# Mutating a minibinder against a CDGSH iron-binding protein

The target is a bacterial iron-binding zinc finger CDGSH type domain-containing protein.

Target sequence: MADVTIRMRPNGPFLVEGPFKLLDSQGREYKLDPAKPAYALCRCGHSAKRPFCDGAHKGCDFVSDEQVPVLE

Starting binder: GPSRPVEIYIPEGESERALDRLQRRNSRRLRRQRPPVRFMRAGNTYLVRFGNVVVIFYSERMARRYFRLARRAAAQ

Predicted structure:
Amino acid sequence: MADVTIRMRPNGPFLVEGPFKLLDSQGREYKLDPAKPAYALCRCGHSAKRPFCDGAHKGCDFVSDEQVPVLE
Amino acid sequence: GPSRPVEIYIPEGESERALDRLQRRNSRRLRRQRPPVRFMRAGNTYLVRFGNVVVIFYSERMARRYFRLARRAAAQ
Repeated sequence: MADVTIRMRPNGPFLVEGPFKLLDSQGREYKLDPAKPAYALCRCGHSAKRPFCDGAHKGCDFVSDEQVPVLE
Repeated sequence: GPSRPVEIYIPEGESERALDRLQRRNSRRLRRQRPPVRFMRAGNTYLVRFGNVVVIFYSERMARRYFRLARRAAAQ
């Protein structure tokens, strides 16, 4: 069974591997290439191609030092 | 193959209307399955996760609002 992983690259995007659907609030699917093994999703909030990473995290000096998730 | 893939939601905008649509779409699953609902900060993003669903927000305020809605539904 294939698993989906979501990893946080240091100072960069989420890296999502595995079979997943990417949806908007209405449940409409973004088009994904089934041959692509992984997707980089914006984590800095500044990509012009949101939700996909376009490198903007480098231009805004995005820094993330999250080590342990904040849970409630 | 798996019967249910992971669903990652990135709302097209973080408005009250978008939150309402997300909640309507996921409320039955939340009430029936009563999954743990988790909140996570990841850089400038905020994630709400339950079951096979992850919702990614760029506003902490809207993420926490949806987190409360989802947690409330899962508790019913």

All structures and changes in binding described here are computed predictions, not measurements.

## The binder's sheet and its loops

Mutant 1 makes F39H and A42S in the starting binder, and predicted binding is improved. On the binder's second strand, Ala42 rests against target Met8 and Phe14. Serine gives up Met8, keeps Phe14 and adds a hydrogen bond to target Arg43. That bond plausibly explains the gain, since position 39 has no lasting target contact either way, but the mutations are not tested separately. Both enter the template, the best design so far, from which each mutant is made.

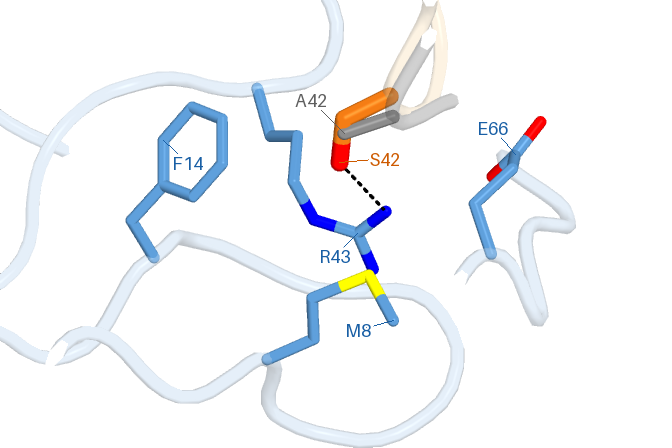
A42S beside target Met8, Phe14 and Arg43, with the old side chain gray, the new one orange and target residues blue. In every panel, a dashed line is a polar contact in that particular model; a bond that most other predictions lack is treated as absent in the text.

Mutant 2 combines E12R, S42Q and L47K and ranks far worse, with no reliable binding geometry. In the template, binder Glu12 hydrogen-bonds to target Ser25, while Ser42 and Leu47 lie against target Phe14. A charged lysine may suit that aromatic ring poorly, and glutamine may be too long to replace serine.

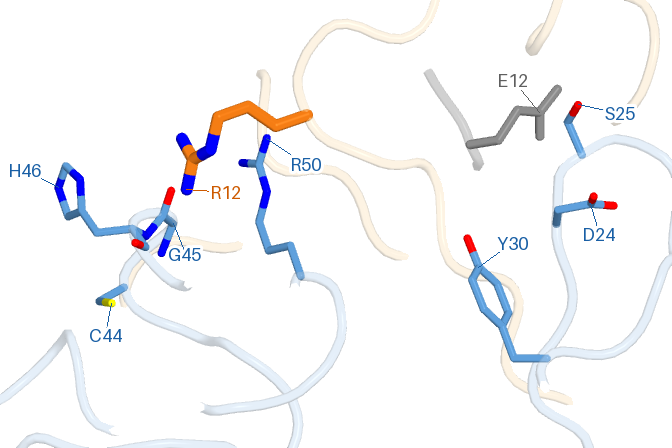
E12R overlaid on the template's pose, near target Asp24, Ser25 and Arg50.

Mutant 3, with Y9F, R25K and Y58R, is a much poorer predicted binder and cannot be placed with confidence. Binder Tyr9 normally touches target Leu23, and binder Arg25 meets target Gly27. The likeliest loss is the loop residue Tyr58, which hydrogen-bonds to the backbone of target Cys42 and leans on Gly45 and Arg50. Arginine there could bring like charges together.

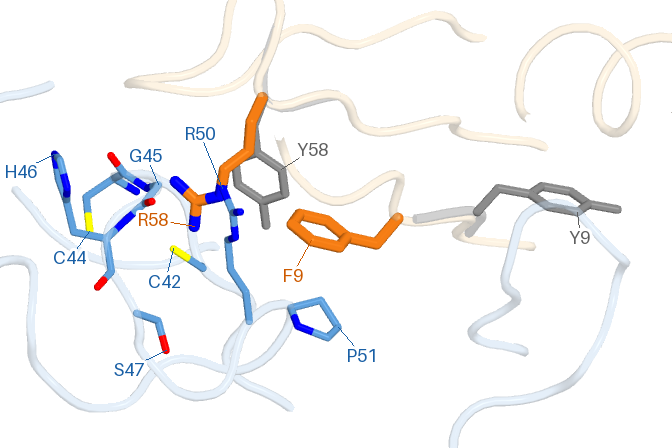
Y58R and Y9F on the template's pose, with target Cys42, Gly45 and Arg50.

In mutant 4, L22V and N44K are predicted to destabilize the complex greatly. The template's helical Leu22 touches target Ser25. Its Asn44 pairs backbones with target Arg43, hydrogen-bonds to the Cys44 backbone and nestles against Phe62. The mutant's geometry is uncertain, but lysine probably cannot reproduce the short amide's fit.

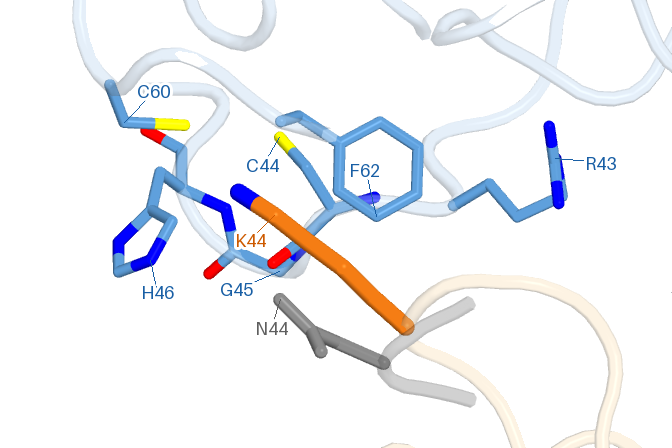
N44K on the template's pose, among target Arg43, Cys44 and Phe62.

## The target loops around Ser25 and Cys44

Mutant 5 carries R21H, R25V and R49K and comes out far behind in the prediction. Binder Arg21 and Arg25 extend from the first helix to the target's Ser25–Gly27 loop, and binder Arg49 touches target Leu71. Shorter side chains may not reach, though no dependable model of the complex shows this.

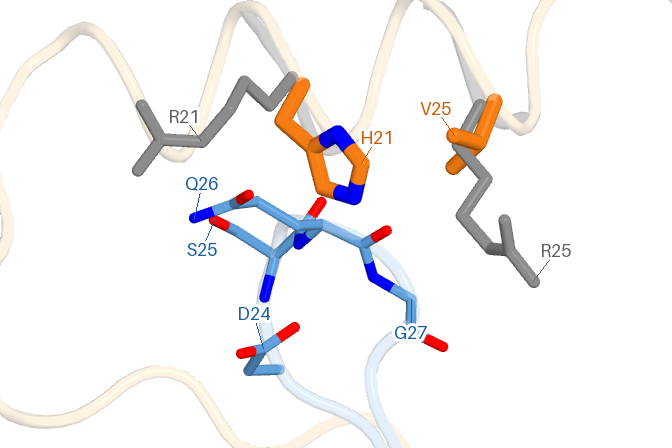
R21H and R25V on the template's pose, facing target Ser25, Gln26 and Gly27.

With E12N, N44Q and L47A, mutant 6 has sharply reduced predicted binding. Binder Asn12 still hydrogen-bonds to target Ser25, but no longer to its backbone. Gln44, one methylene longer than asparagine, keeps the backbone pairing with target Arg43 but loses the Cys44 hydrogen bond and the Phe62 contact. Ala47 falls short of target Phe14. Any of these losses could contribute.

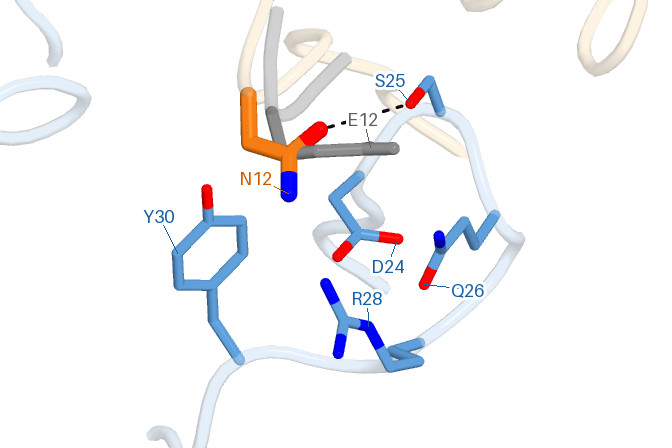
E12N beside target Asp24 and Ser25.

Mutant 7 introduces V6I, Y9F and N44W and ranks much worse, without a convincing bound arrangement. In the template, Val6 touches target Val4 and pairs backbones with Lys21. The mutations at binder positions 6 and 9 are conservative, so suspicion falls on the bulky indole replacing Asn44.

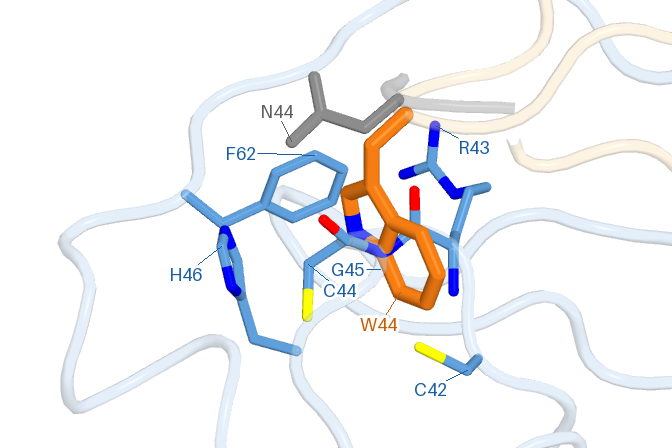
N44W on the template's pose, near target Arg43, Cys44 and Phe62.

E7Q, R21K and N44L make mutant 8 a far poorer predicted binder. Its placement is unresolved, so the fate of Glu7's contact with target Leu23 and Arg21's hydrogen bond to target Ser25 is unknown. Leucine is close to asparagine in size but lacks its amide, suggesting that binder position 44 may need polarity as well as shape.

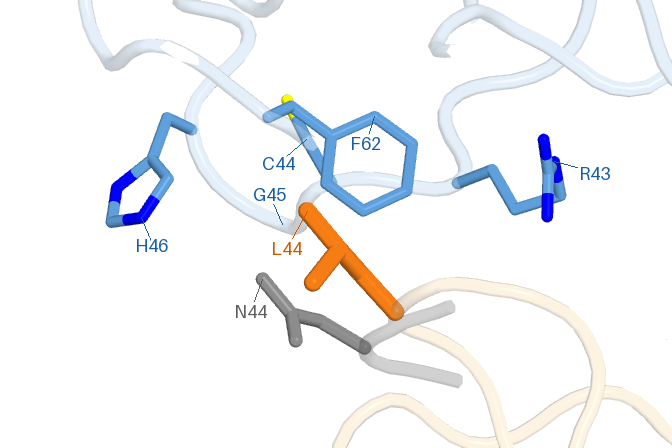
N44L on the template's pose, beside target Cys44 and Phe62.

Mutant 9 brings P2L, R21E and V54I, and predicted binding is greatly reduced, with no trustworthy geometry. Binder Pro2 has no persistent target contact, and Val54 only grazes target Ile6. Reversing the charge of Arg21, which meets target Ser25 and Gln26, is the most direct interface change and a possible cause.

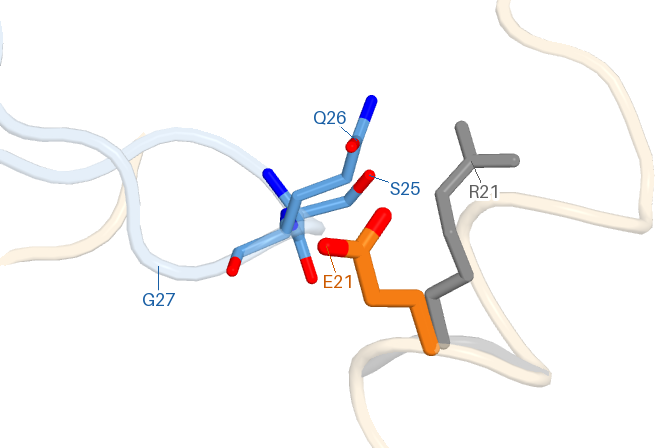
R21E on the template's pose, next to target Ser25, Gln26 and Gly27.

## The first strand and its surroundings

Mutant 10, carrying P11L, E12K and L47Y, falls far behind in the prediction and finds no well-defined binding mode. Binder Pro11 only brushes target Ser25, so the other mutations seem likelier causes. Lysine cannot accept hydrogen bonds as Glu12 can, and tyrosine may crowd target Phe14.

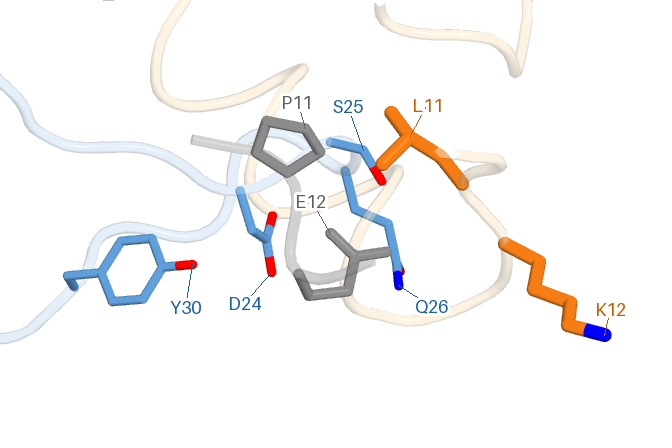
E12K and P11L on the template's pose, near target Asp24 and Ser25.

Mutant 11 has I8Y, E12Y and N44R, which together are predicted to destabilize the complex severely. Binder Ile8 sits among target Val16, Phe20 and Leu22. Tyrosine retains the strand pairing but loses Leu22, perhaps because it is too large for this hydrophobic patch. The binder shifts: Tyr12 meets target Arg50 instead of Ser25, and binder Arg21 leaves target Ser25 and Gln26. Arg44 also lacks the hydrogen bond to target Cys44.

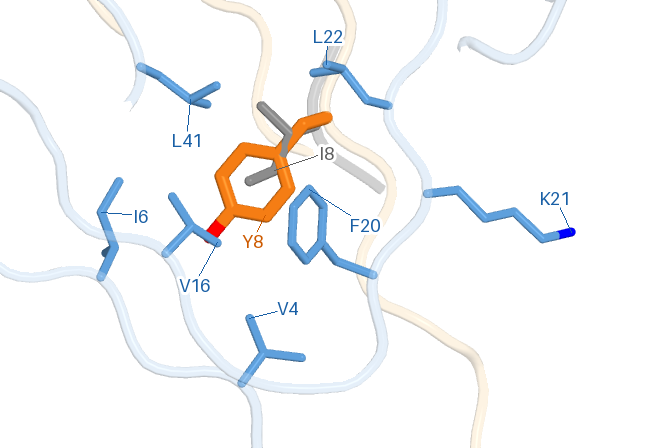
I8Y among target Val16, Phe20 and Leu22.

Mutant 12, with E7K, R21E and L22Y, ranks far worse. It reverses charges facing target Leu23 and Ser25 and enlarges a helix side chain beside Ser25. This could unseat the binder's helix, but the modelled complex is too uncertain to tell.

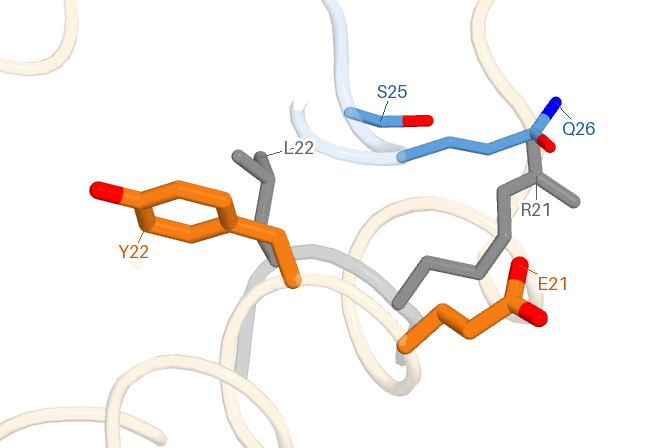
R21E and L22Y on the template's pose, beside target Ser25 and Gln26.

For mutant 13, with A18L, N44D and R49W, predicted binding is reduced. Binder Leu18 makes fuller contact with target Ser25, while binder Glu12 loses its hydrogen bonds there. Trp49 maintains the contact with target Leu71. Asp44 preserves asparagine's packing but not its bond to the target Cys44 backbone, consistent with a need for the amide's hydrogen-bond donor.

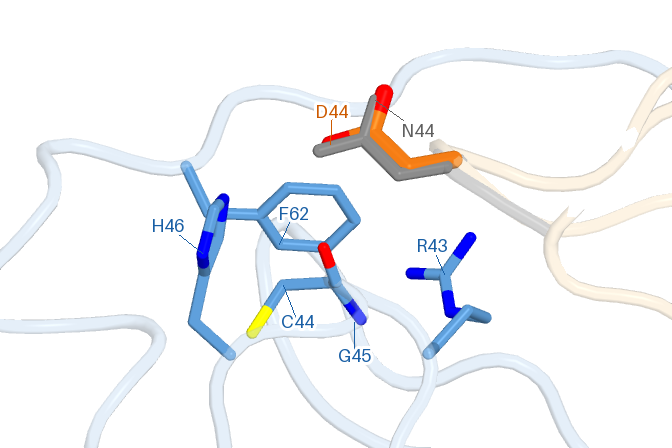
N44D beside target Arg43, Cys44 and Phe62.

Mutant 14 makes P11Q, S42A and V54I, leaving predicted binding essentially unchanged. Ala42 trades the hydrogen bond to target Arg43 for contact with Met8, and Ile54 still only skims target Ile6. Gln11 settles against target Ser25, binder Ile10 gains a backbone bond to that serine, and Glu12 leaves it for a salt bridge with target Arg50. Gains and losses may cancel, and the template stays as it is.

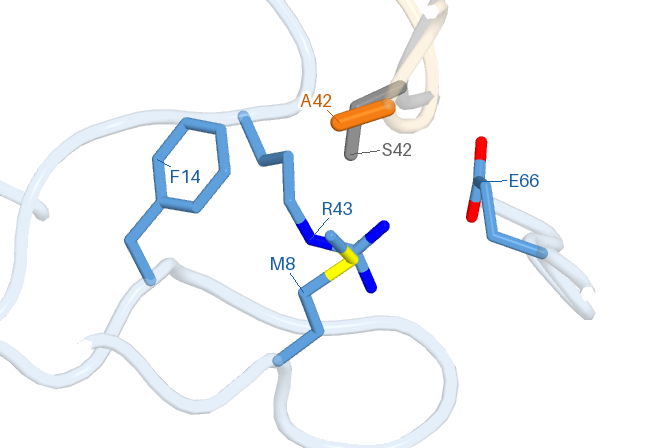
S42A near target Met8, Phe14 and Arg43.

Y9R and L22K put mutant 15 far behind in the prediction, with no credible docked structure. Both place positive charge where uncharged binder side chains meet the target, at Leu23 and Ser25 respectively. Lost nonpolar packing is a reasonable guess at the cause.

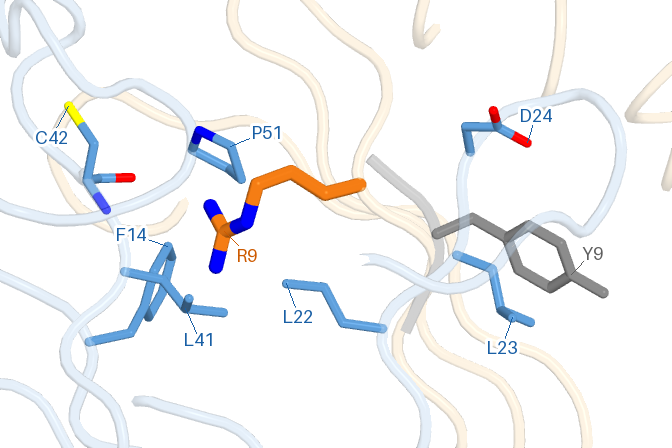
Y9R on the template's pose, with target Leu22, Leu23 and Asp24.

## The target's tail and the Ser25 loop

Mutant 16 combines E12D, R38Q and E60Q and is a better predicted binder. Asp12 keeps glutamate's hydrogen bonds to target Ser25 and adds a salt bridge with target Arg28, although binder Arg21 loses its bond to Ser25. Previously unengaged positions now reach the target's C-terminal tail: Gln38 lies against Leu71, and Gln60 hydrogen-bonds to Glu72. Binder His39 also pairs backbones with Glu72, and Met40 meets target Val70 and Leu71. Either region could supply the gain, and all three mutations join the template.

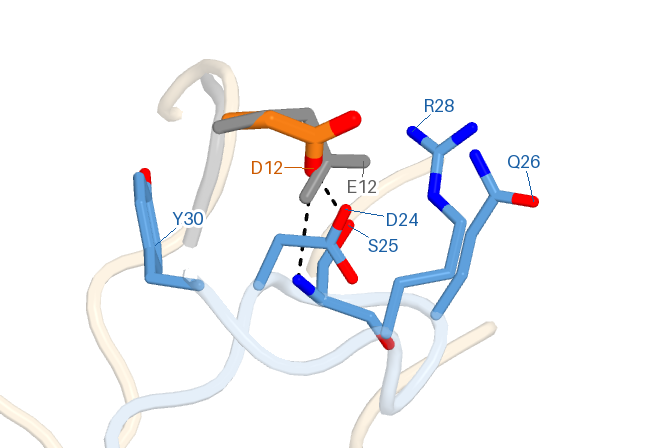
E12D beside target Asp24, Ser25 and Arg28.

Mutant 17 adds P11F, V54I and F67Y, which together are predicted to stabilize the complex. Phe11 rests on target Ser25, which proline scarcely reaches, and binder Ile10 gains a backbone bond to it. Asp12 gives up its bond to the Ser25 backbone, escapes the like charge of target Asp24 and forms a salt bridge with target Arg50. Ile54 only grazes target Ile6, and Tyr67 makes no lasting contact. Longer strand pairing may help, but mutant 14 rearranges similarly without a net gain, so the cause is unsettled. All three mutations are kept.

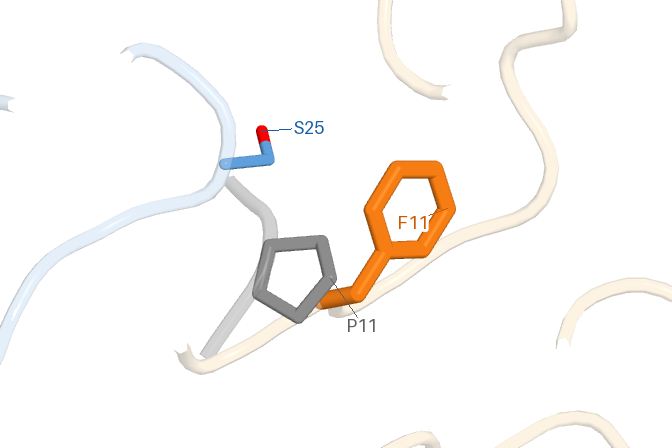
P11F beside target Ser25.

## The interface as a whole

Mutant 17 is the best design overall and ranks far better than the start, with a confidently predicted interface. It carries P11F, E12D, R38Q, F39H, A42S, V54I, E60Q and F67Y.

Final binder: GPSRPVEIYIFDGESERALDRLQRRNSRRLRRQRPPVQHMRSGNTYLVRFGNVIVIFYSQRMARRYYRLARRAAAQ

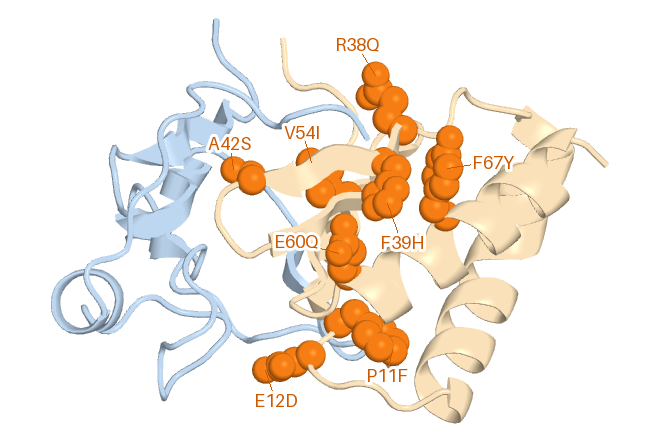
The final complex, with the target pale blue, the binder pale orange and side chains that differ from the start as orange spheres.

The predictions favor a binder whose residues 6 to 10 pair backbones with target Lys21, Leu23 and Ser25, with aliphatic Val6, Ile8 and Ile10 covering the adjoining hydrophobic surface. Around target Phe14, they favor a small serine or alanine at binder position 42 alongside nonpolar Leu47 and Ile56. Binder Asn44 and Tyr58 supply hydrogen bonds to the backbone of the target's Cys42–Cys44 loop. The best designs also keep an acidic residue at position 12 and bring the second strand against the target's tail, with neutral glutamines at 38 and 60.

The predictions argue against replacing binder Asn44, removing the negative charge at 12, enlarging Ile8, or altering Leu47 or Tyr58. Mutants that change Tyr9 or the helix residues Arg21, Leu22 and Arg25 also rank far worse, though the final contacts do not explain the sensitivity at 21 and 22. Since every mutant combines mutations, these preferences are inferences, best supported where different substitutions agree, as at binder positions 12 and 44.